# Varying an antibody Fv against an oligoketide cyclase/lipid transport protein

The target was an oligoketide cyclase/lipid transport protein from Oceanospirillales, possibly a single domain of it.

Target sequence: MAVVIDRSALVRYSPLQMYALVNDVTRYSEFLDGVASTRVFEQSESHMLAELVLSKLGVRVILVTRNTLVTGEVIKLQLEKGPFKNLIGEWHFRPLGDSGCKVSLHLVFEPENKLLGKAVGTVMSQVGGQLVSSFCQRADQIYG

Starting Fv, with its heavy chain (HC) and light chain (LC) each numbered sequentially: VH: QVQLQESGAEVMKPGASVKISCKATGYTFTSFPIEWMKQRPGGGLEYIGEILPRKGRTYYNEKFKGKATFTADTSSNTAYMQLSSLTSEDSAVYYCARGIGGFEYWGQGTTLTVSS VL: DIELTQSPATLSVTPGDSVSLSCRASQSVIINLHWYQQKSHEPPRLLIKYASLSLSGIPSRFSGSGSGTDFTLSINSVETEDFGMYFCGQSLYRLITFGGGTKLEIK

Co-folded model of the target and the binder:
Amino acid sequence: MAVVIDRSALVRYSPLQMYALVNDVTRYSEFLDGVASTRVFEQSESHMLAELVLSKLGVRVILVTRNTLVTGEVIKLQLEKGPFKNLIGEWHFRPLGDSGCKVSLHLVFEPENKLLGKAVGTVMSQVGGQLVSSFCQRADQIYG
Amino acid sequence: QVQLQESGAEVMKPGASVKISCKATGYTFTSFPIEWMKQRPGGGLEYIGEILPRKGRTYYNEKFKGKATFTADTSSNTAYMQLSSLTSEDSAVYYCARGIGGFEYWGQGTTLTVSS
Amino acid sequence: DIELTQSPATLSVTPGDSVSLSCRASQSVIINLHWYQQKSHEPPRLLIKYASLSLSGIPSRFSGSGSGTDFTLSINSVETEDFGMYFCGQSLYRLITFGGGTKLEIK
Repeated sequence: MAVVIDRSALVRYSPLQMYALVNDVTRYSEFLDGVASTRVFEQSESHMLAELVLSKLGVRVILVTRNTLVTGEVIKLQLEKGPFKNLIGEWHFRPLGDSGCKVSLHLVFEPENKLLGKAVGTVMSQVGGQLVSSFCQRADQIYG
Repeated sequence: QVQLQESGAEVMKPGASVKISCKATGYTFTSFPIEWMKQRPGGGLEYIGEILPRKGRTYYNEKFKGKATFTADTSSNTAYMQLSSLTSEDSAVYYCARGIGGFEYWGQGTTLTVSS
Repeated sequence: DIELTQSPATLSVTPGDSVSLSCRASQSVIINLHWYQQKSHEPPRLLIKYASLSLSGIPSRFSGSGSGTDFTLSINSVETEDFGMYFCGQSLYRLITFGGGTKLEIK
């Protein structure tokens, strides 16, 4: 069964500011609950290949995504490796007035195995469901 | 208020090892990485790497792997950098720092002189 | 490694002049570019973080601009206390790198 996570928030920071925080994958384990470690294998202005190790409730999930980047606008996530039949995601950073941003995440995934998938699905849902709020909090810490 | 206090200046012989300390006060030590930099006389800044005290996780500039080793003591809120197999090329001022992206807080610097 | 090229290497000015210091990155660092001031025998002092955000207590005559590869530190009406070295540093990539610096000196 596919799981859908859909979150958004309105912030007083620019699209470029919020994009820069979300694209800074090497810093995720400093503030994102449930992200144990990260590694970036490839990175350019338009592309990233990154590994996230999620750890929550005694369950570890290793996820590698191939990301397509449009600076200040979109981050698209595509599954490269992980315990999922399918995983896709999109971050959008839309201008809101003169100085604000609507940050949104649309994440869709299907765990690969029904038995193991309950645990994997729970970890991914808890981490993914808190991402937007966590980045808003990080933005207040850095830009506020 | 956040403060980083480094150990005092060192004069060492080639081939020796030295351990520089960075004592942190005014914040939750385990919540932020400690960054290490080198600056030779008349030169620019060079990043050595970092340690996250909560997990002991380290990152090293490849240029300094085998030269620098980071540790942290969470009971004393102190980070350490050990420099091994010293040569004259290691003579420099060494800084610890803290910050998110930009380094807002700096130690006063530890001057290391390696001479025979 | 991301190379940061600062220009000019030296700026000779009189107090009251307005100046701009350039930092150019070998590839995009988005806005993860920070400006530091360093006076003789002192640690660096962070002036501007994330291209344009001033730290508390930094005089308003300092401002930063730019994104991507081209960044500028502007000092409006230089004061005698502003003379010293200025470095840029990037933090987008895991290996943090600094520019070679611009020396701001009295003419």

All structures and binding effects here were computed rather than measured, and could be mistaken.

## 1. LC K49Y

LC K49Y brought a predicted decline in affinity from the starting design, the initial reference. The framework lysine had hydrogen-bonded to the backbone of target Ile142. Tyrosine instead bonded to target Gln17 and leaned against Tyr143, and the pose shifted. HC Ser31 and Phe32 reached target Arg138, but LC Ser28 left target Glu45, and LC Ile30 traded target Leu16 and Tyr19 for Ser44. The new contacts apparently did not repay the losses.

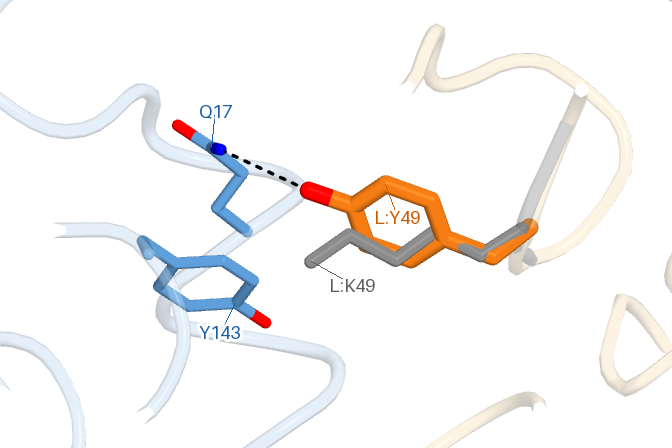
LC K49Y near target Gln17 and Tyr143, with the old binder laid onto the new pose (old side chain gray, new one orange, target residues blue). Throughout, dashed lines are the polar contacts of just the one model drawn; some don't hold up in repeat predictions, and the text doesn't count them.

## 2. LC I30F

Under LC I30F, predicted binding was far worse. Ile30, in CDR-L1, had rested against the target's helical residues Leu16 and Tyr19. With phenylalanine, no reliable pose emerged. Both side chains are hydrophobic, so the rigid ring may simply have been too bulky.

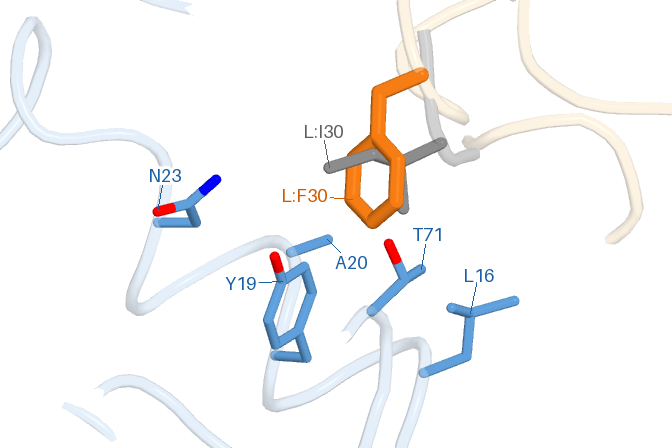
LC I30F with target Leu16, Tyr19, Ala20, Asn23 and Thr71.

## 3. LC S28L

The LC S28L variant was modelled as a weaker binder than the reference. Serine and leucine at this CDR-L1 position both touched Glu45 in a target loop. Leucine found no new partner, and a greasy side chain probably made a poorer neighbour for a carboxylate than a small polar one.

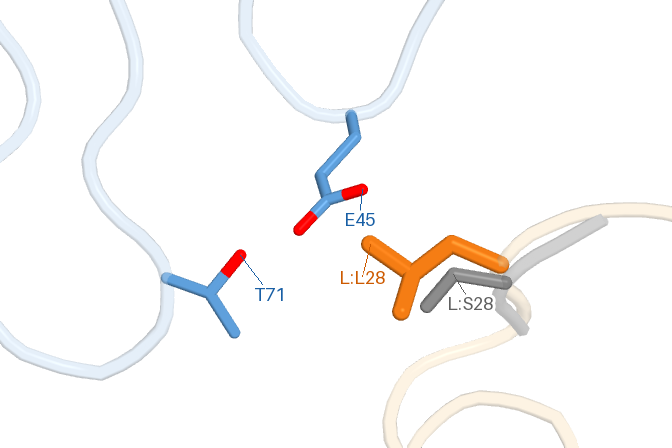
LC S28L with target Glu45 and Thr71.

## 4. LC N32V

The binder bearing LC N32V was predicted to engage the target far less tightly than the reference. Asn32, in CDR-L1, had only grazed target Ala20 and Asp24. Valine kept just the light touch on Ala20, and neighbouring LC Ile31 lost target Tyr143. Asparagine may have helped position the loop, mattering more than its faint contacts suggested.

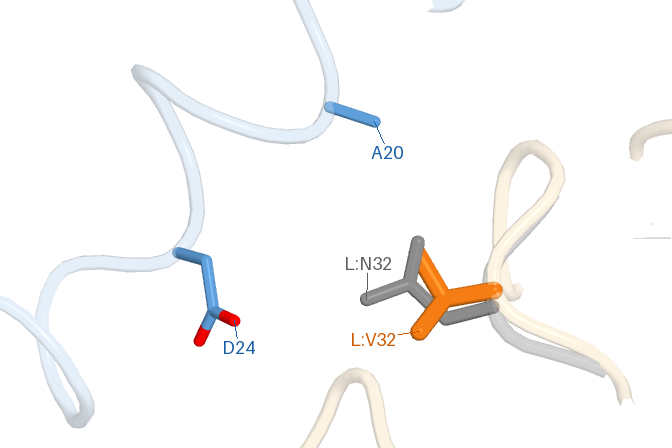
LC N32V with target Ala20 and Asp24.

## 5. HC R57K and LC N32W

HC R57K with LC N32W was predicted to reduce affinity sharply, and the complex could not be modelled with confidence. In CDR-H2, Arg57 had hydrogen-bonded to target Ser29; lysine keeps the charge but has less reach. Tryptophan added much bulk where LC Asn32 had skimmed target Ala20 and Asp24. Crowding was plausible, but neither change was tested alone.

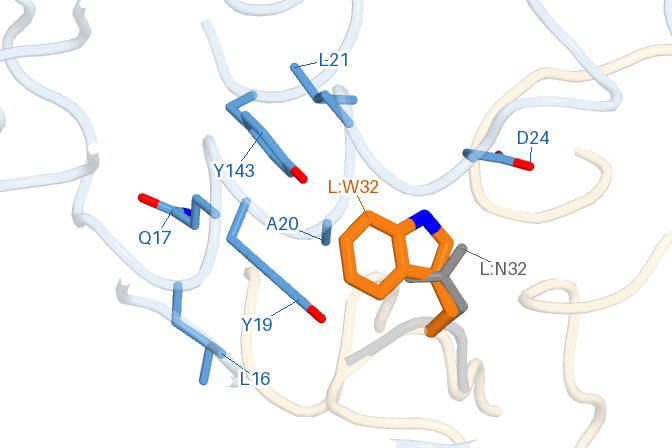
LC N32W laid onto the earlier pose, near target Leu16, Tyr19, Ala20, Asp24 and Tyr143.

## 6. HC I100P and LC I30P

For HC I100P with LC I30P, computed affinity fell below the reference. In CDR-H3, Ile100 had lain against target Gln141 and Ile142, whereas proline kept only Ile142. LC Pro30 met target Thr71 instead of Leu16 and Tyr19. Proline shortens the hydrophobic reach and constrains the backbone, so either change could have been costly.

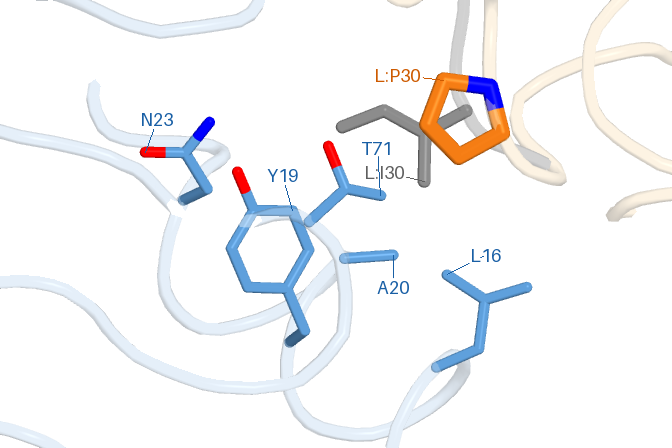
LC I30P with target Leu16, Tyr19, Ala20, Asn23 and Thr71.

## 7. HC P33K and LC Y50F

Under HC P33K and LC Y50F, binding was expected to be worse. In CDR-H1, Pro33 had sat against target Glu30. Lysine kept that contact and added a salt bridge, but also approached the positive target Arg27, which may have offset the attraction. In CDR-L2, phenylalanine preserved the tyrosine's contacts with target Ile142 and Tyr143, though a cost from losing the hydroxyl could not be excluded.

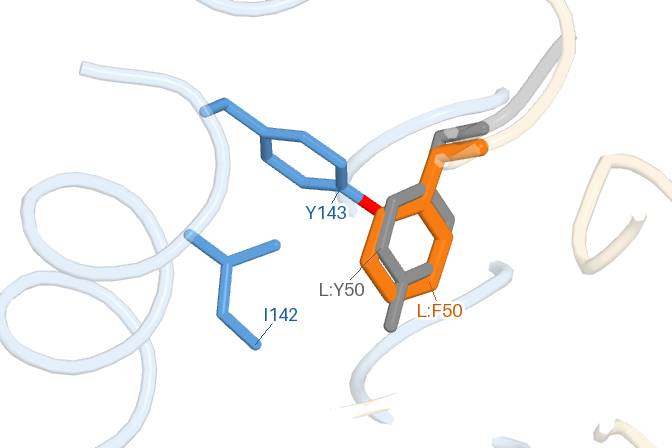
LC Y50F with target Ile142 and Tyr143.

## 8. LC I31F

The LC I31F variant was a far weaker binder than the reference in the prediction, with no dependable pose. Ile31, in CDR-L1, had nestled among target Leu16, Gln17, Ala20 and Tyr143. A site so closely surrounded by helical residues probably lacked room for an aromatic ring.

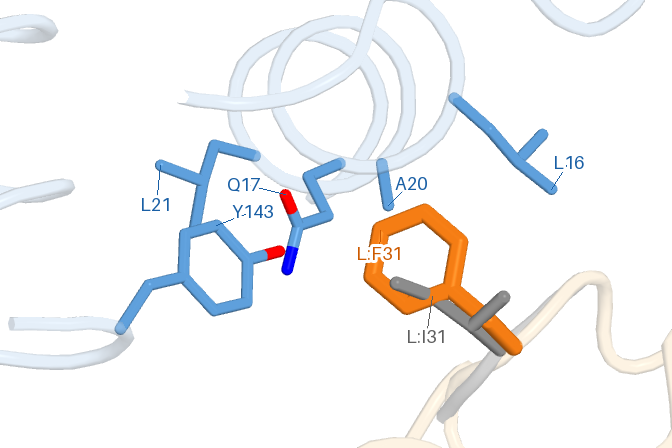
LC I31F laid onto the earlier pose, with target Leu16, Gln17, Ala20, Leu21 and Tyr143.

## 9. HC R54S and LC I31G

The binder bearing HC R54S and LC I31G was computed to hold the target far less tightly, and its placement was uncertain. HC Arg54, in CDR-H2, had made no lasting contact. Glycine, however, removed the whole LC side chain that had fitted among target Leu16, Gln17, Ala20 and Tyr143, making it the likelier cause.

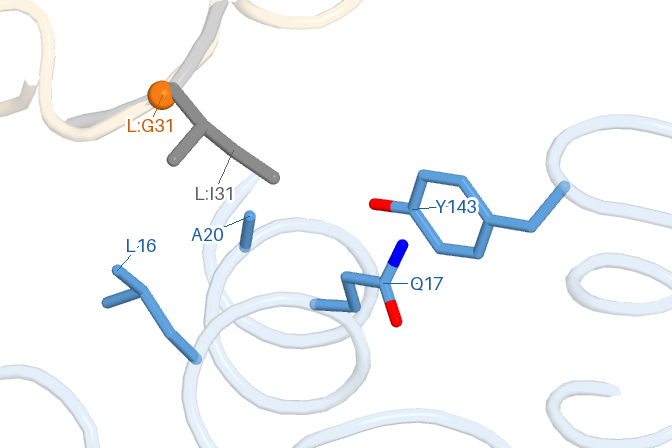
LC I31G laid onto the earlier pose, with target Leu16, Gln17, Ala20 and Tyr143.

## 10. HC R54S and HC I100S

HC R54S with HC I100S was predicted to enhance affinity, and this variant became the reference. HC position 54 still had no stable partner. HC Ser100 gave up the isoleucine's contacts with target Gln141 and Ile142 and hydrogen-bonded to Glu30 and Arg138, while HC Lys55 settled against target Ala36. A small hydroxyl that can both donate and accept hydrogen bonds plausibly suited those opposite charges, although the two changes were not separated.

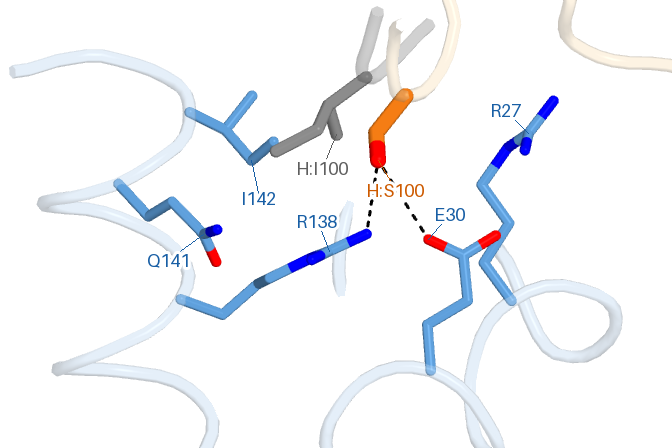
HC I100S with target Arg27, Glu30, Arg138, Gln141 and Ile142.

## 11. HC G102A

HC G102A gave a predicted improvement in affinity and was carried forward into the reference. Neither glycine nor alanine at this CDR-H3 position touched the target consistently, and HC Lys55 lost its packing against target Ala36. The contacts did not explain the gain; alanine may have steadied the loop by limiting backbone freedom.

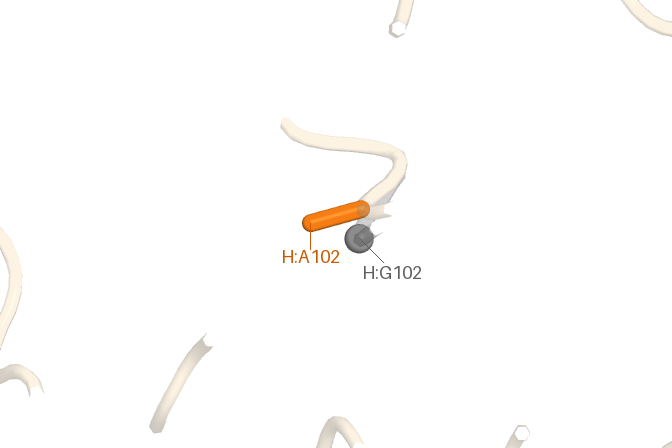
HC G102A, with no target residue close enough to be drawn.

## 12. LC I31V and LC L53N

Under LC I31V and LC L53N, modelled binding was much worse. Valine, just one carbon smaller than isoleucine, kept target Leu16 but lost Gln17, Ala20 and Tyr143. In CDR-L2, asparagine exchanged the leucine's contact with target Tyr143 for a hydrogen bond to Gln17. Both changes withdrew hydrophobic cover from Tyr143, and the new bond apparently could not compensate.

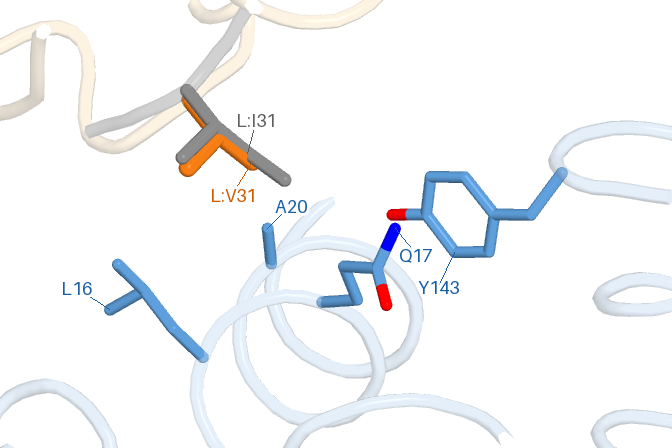
LC I31V with target Leu16, Gln17, Ala20 and Tyr143.

## 13. HC S31Y and HC P33T

The variant with HC S31Y and HC P33T was predicted to be a far weaker binder than the reference. In CDR-H1, Tyr31 only brushed target Glu30, as serine had, while Thr33 reduced the proline's close contact with Glu30 to a graze. Losing proline's fit and rigidity may have hurt, but the tyrosine could also have contributed.

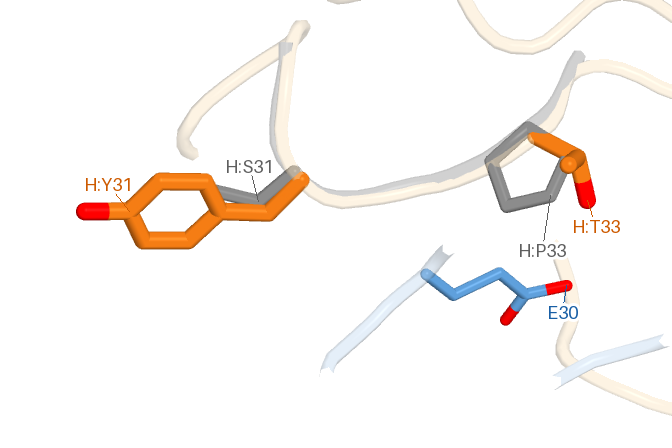
HC S31Y and HC P33T with target Glu30.

## 14. LC Y50L

The binder bearing LC Y50L was expected to engage the target much less tightly than the reference. Tyrosine had spanned target Ile142 and Tyr143, but leucine reached only Tyr143. Since phenylalanine had kept both contacts in variant 7, a broad aromatic face seemed necessary to cover this hydrophobic patch.

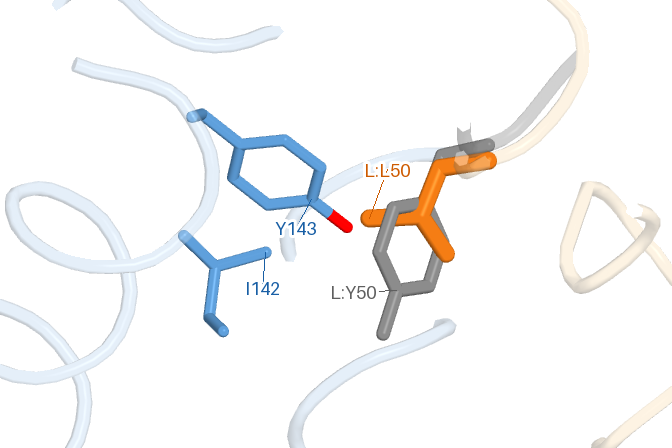
LC Y50L with target Ile142 and Tyr143.

## 15. LC R94Q

LC R94Q was predicted to leave affinity about the same, and the reference kept its arginine. Both residues at this CDR-L3 position lay against target Thr26. The contact probably relied on the side chain's carbon stem rather than its charge.

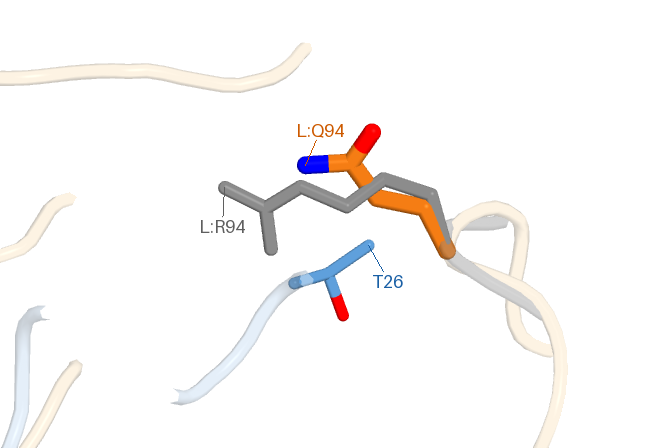
LC R94Q with target Thr26.

## 16. LC L92S

With LC L92S, computed affinity improved on the reference, and the change was kept. Leu92, in CDR-L3, had made only glancing contact with target Asp24 and Gln43. With serine, a backbone hydrogen bond formed to Gln43 on a target strand. LC Ile30 also gained target Ala20, although LC Arg94 sat near the like-charged target Arg27. Removing a poorly used hydrophobic side chain may have let the loops settle closer.

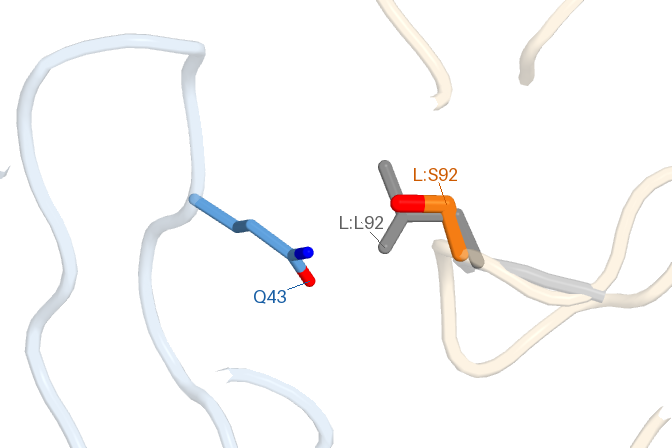
LC L92S with target Gln43.

## What the target wants from a binder

The best design was variant 16, carrying HC R54S, HC I100S, HC G102A and LC L92S. Its predicted binding was far better than the starting design's, and its interface was modelled with confidence.

Final sequence: VH: QVQLQESGAEVMKPGASVKISCKATGYTFTSFPIEWMKQRPGGGLEYIGEILPSKGRTYYNEKFKGKATFTADTSSNTAYMQLSSLTSEDSAVYYCARGSGAFEYWGQGTTLTVSS VL: DIELTQSPATLSVTPGDSVSLSCRASQSVIINLHWYQQKSHEPPRLLIKYASLSLSGIPSRFSGSGSGTDFTLSINSVETEDFGMYFCGQSSYRLITFGGGTKLEIK

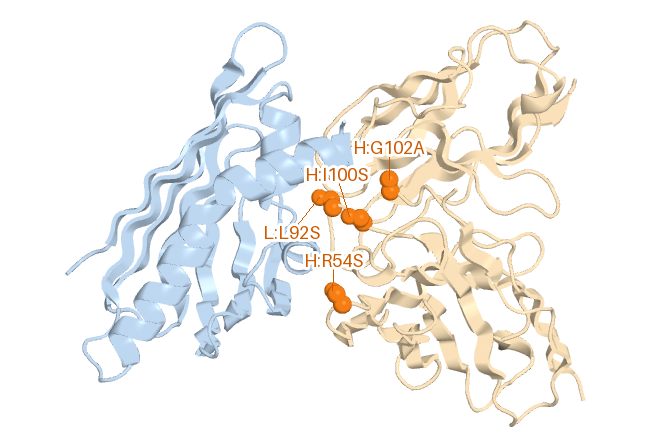
The final complex, with the target pale blue, the binder pale orange and the changed side chains as orange spheres.

The predictions favored closely fitted hydrophobic side chains against the target's helical patch of Leu16, Tyr19, Ala20, Ile142 and Tyr143. That meant isoleucine at LC positions 30 and 31, an aromatic ring at LC 50 (tyrosine in the best design) and probably leucine at LC 53. They also favored keeping LC Lys49 for its bond to the target backbone, and LC Asn32 despite its light contact.

At the more polar sites, they favored small residues: HC Ser100 between target Glu30 and Arg138 (gained together with HC Ser54), HC Pro33 against Glu30, LC Ser92 by Gln43 and LC Ser28 by Glu45. Alanine was preferred to glycine at HC 102 without touching the target, and LC 94 accepted either arginine or glutamine.

The predictions argued against aromatic bulk at LC positions 30 to 32, trimming LC Ile31 or Tyr50, and placing leucine beside target Glu45. A new hydrogen bond or salt bridge was not enough when it came with lost packing or a nearby like charge.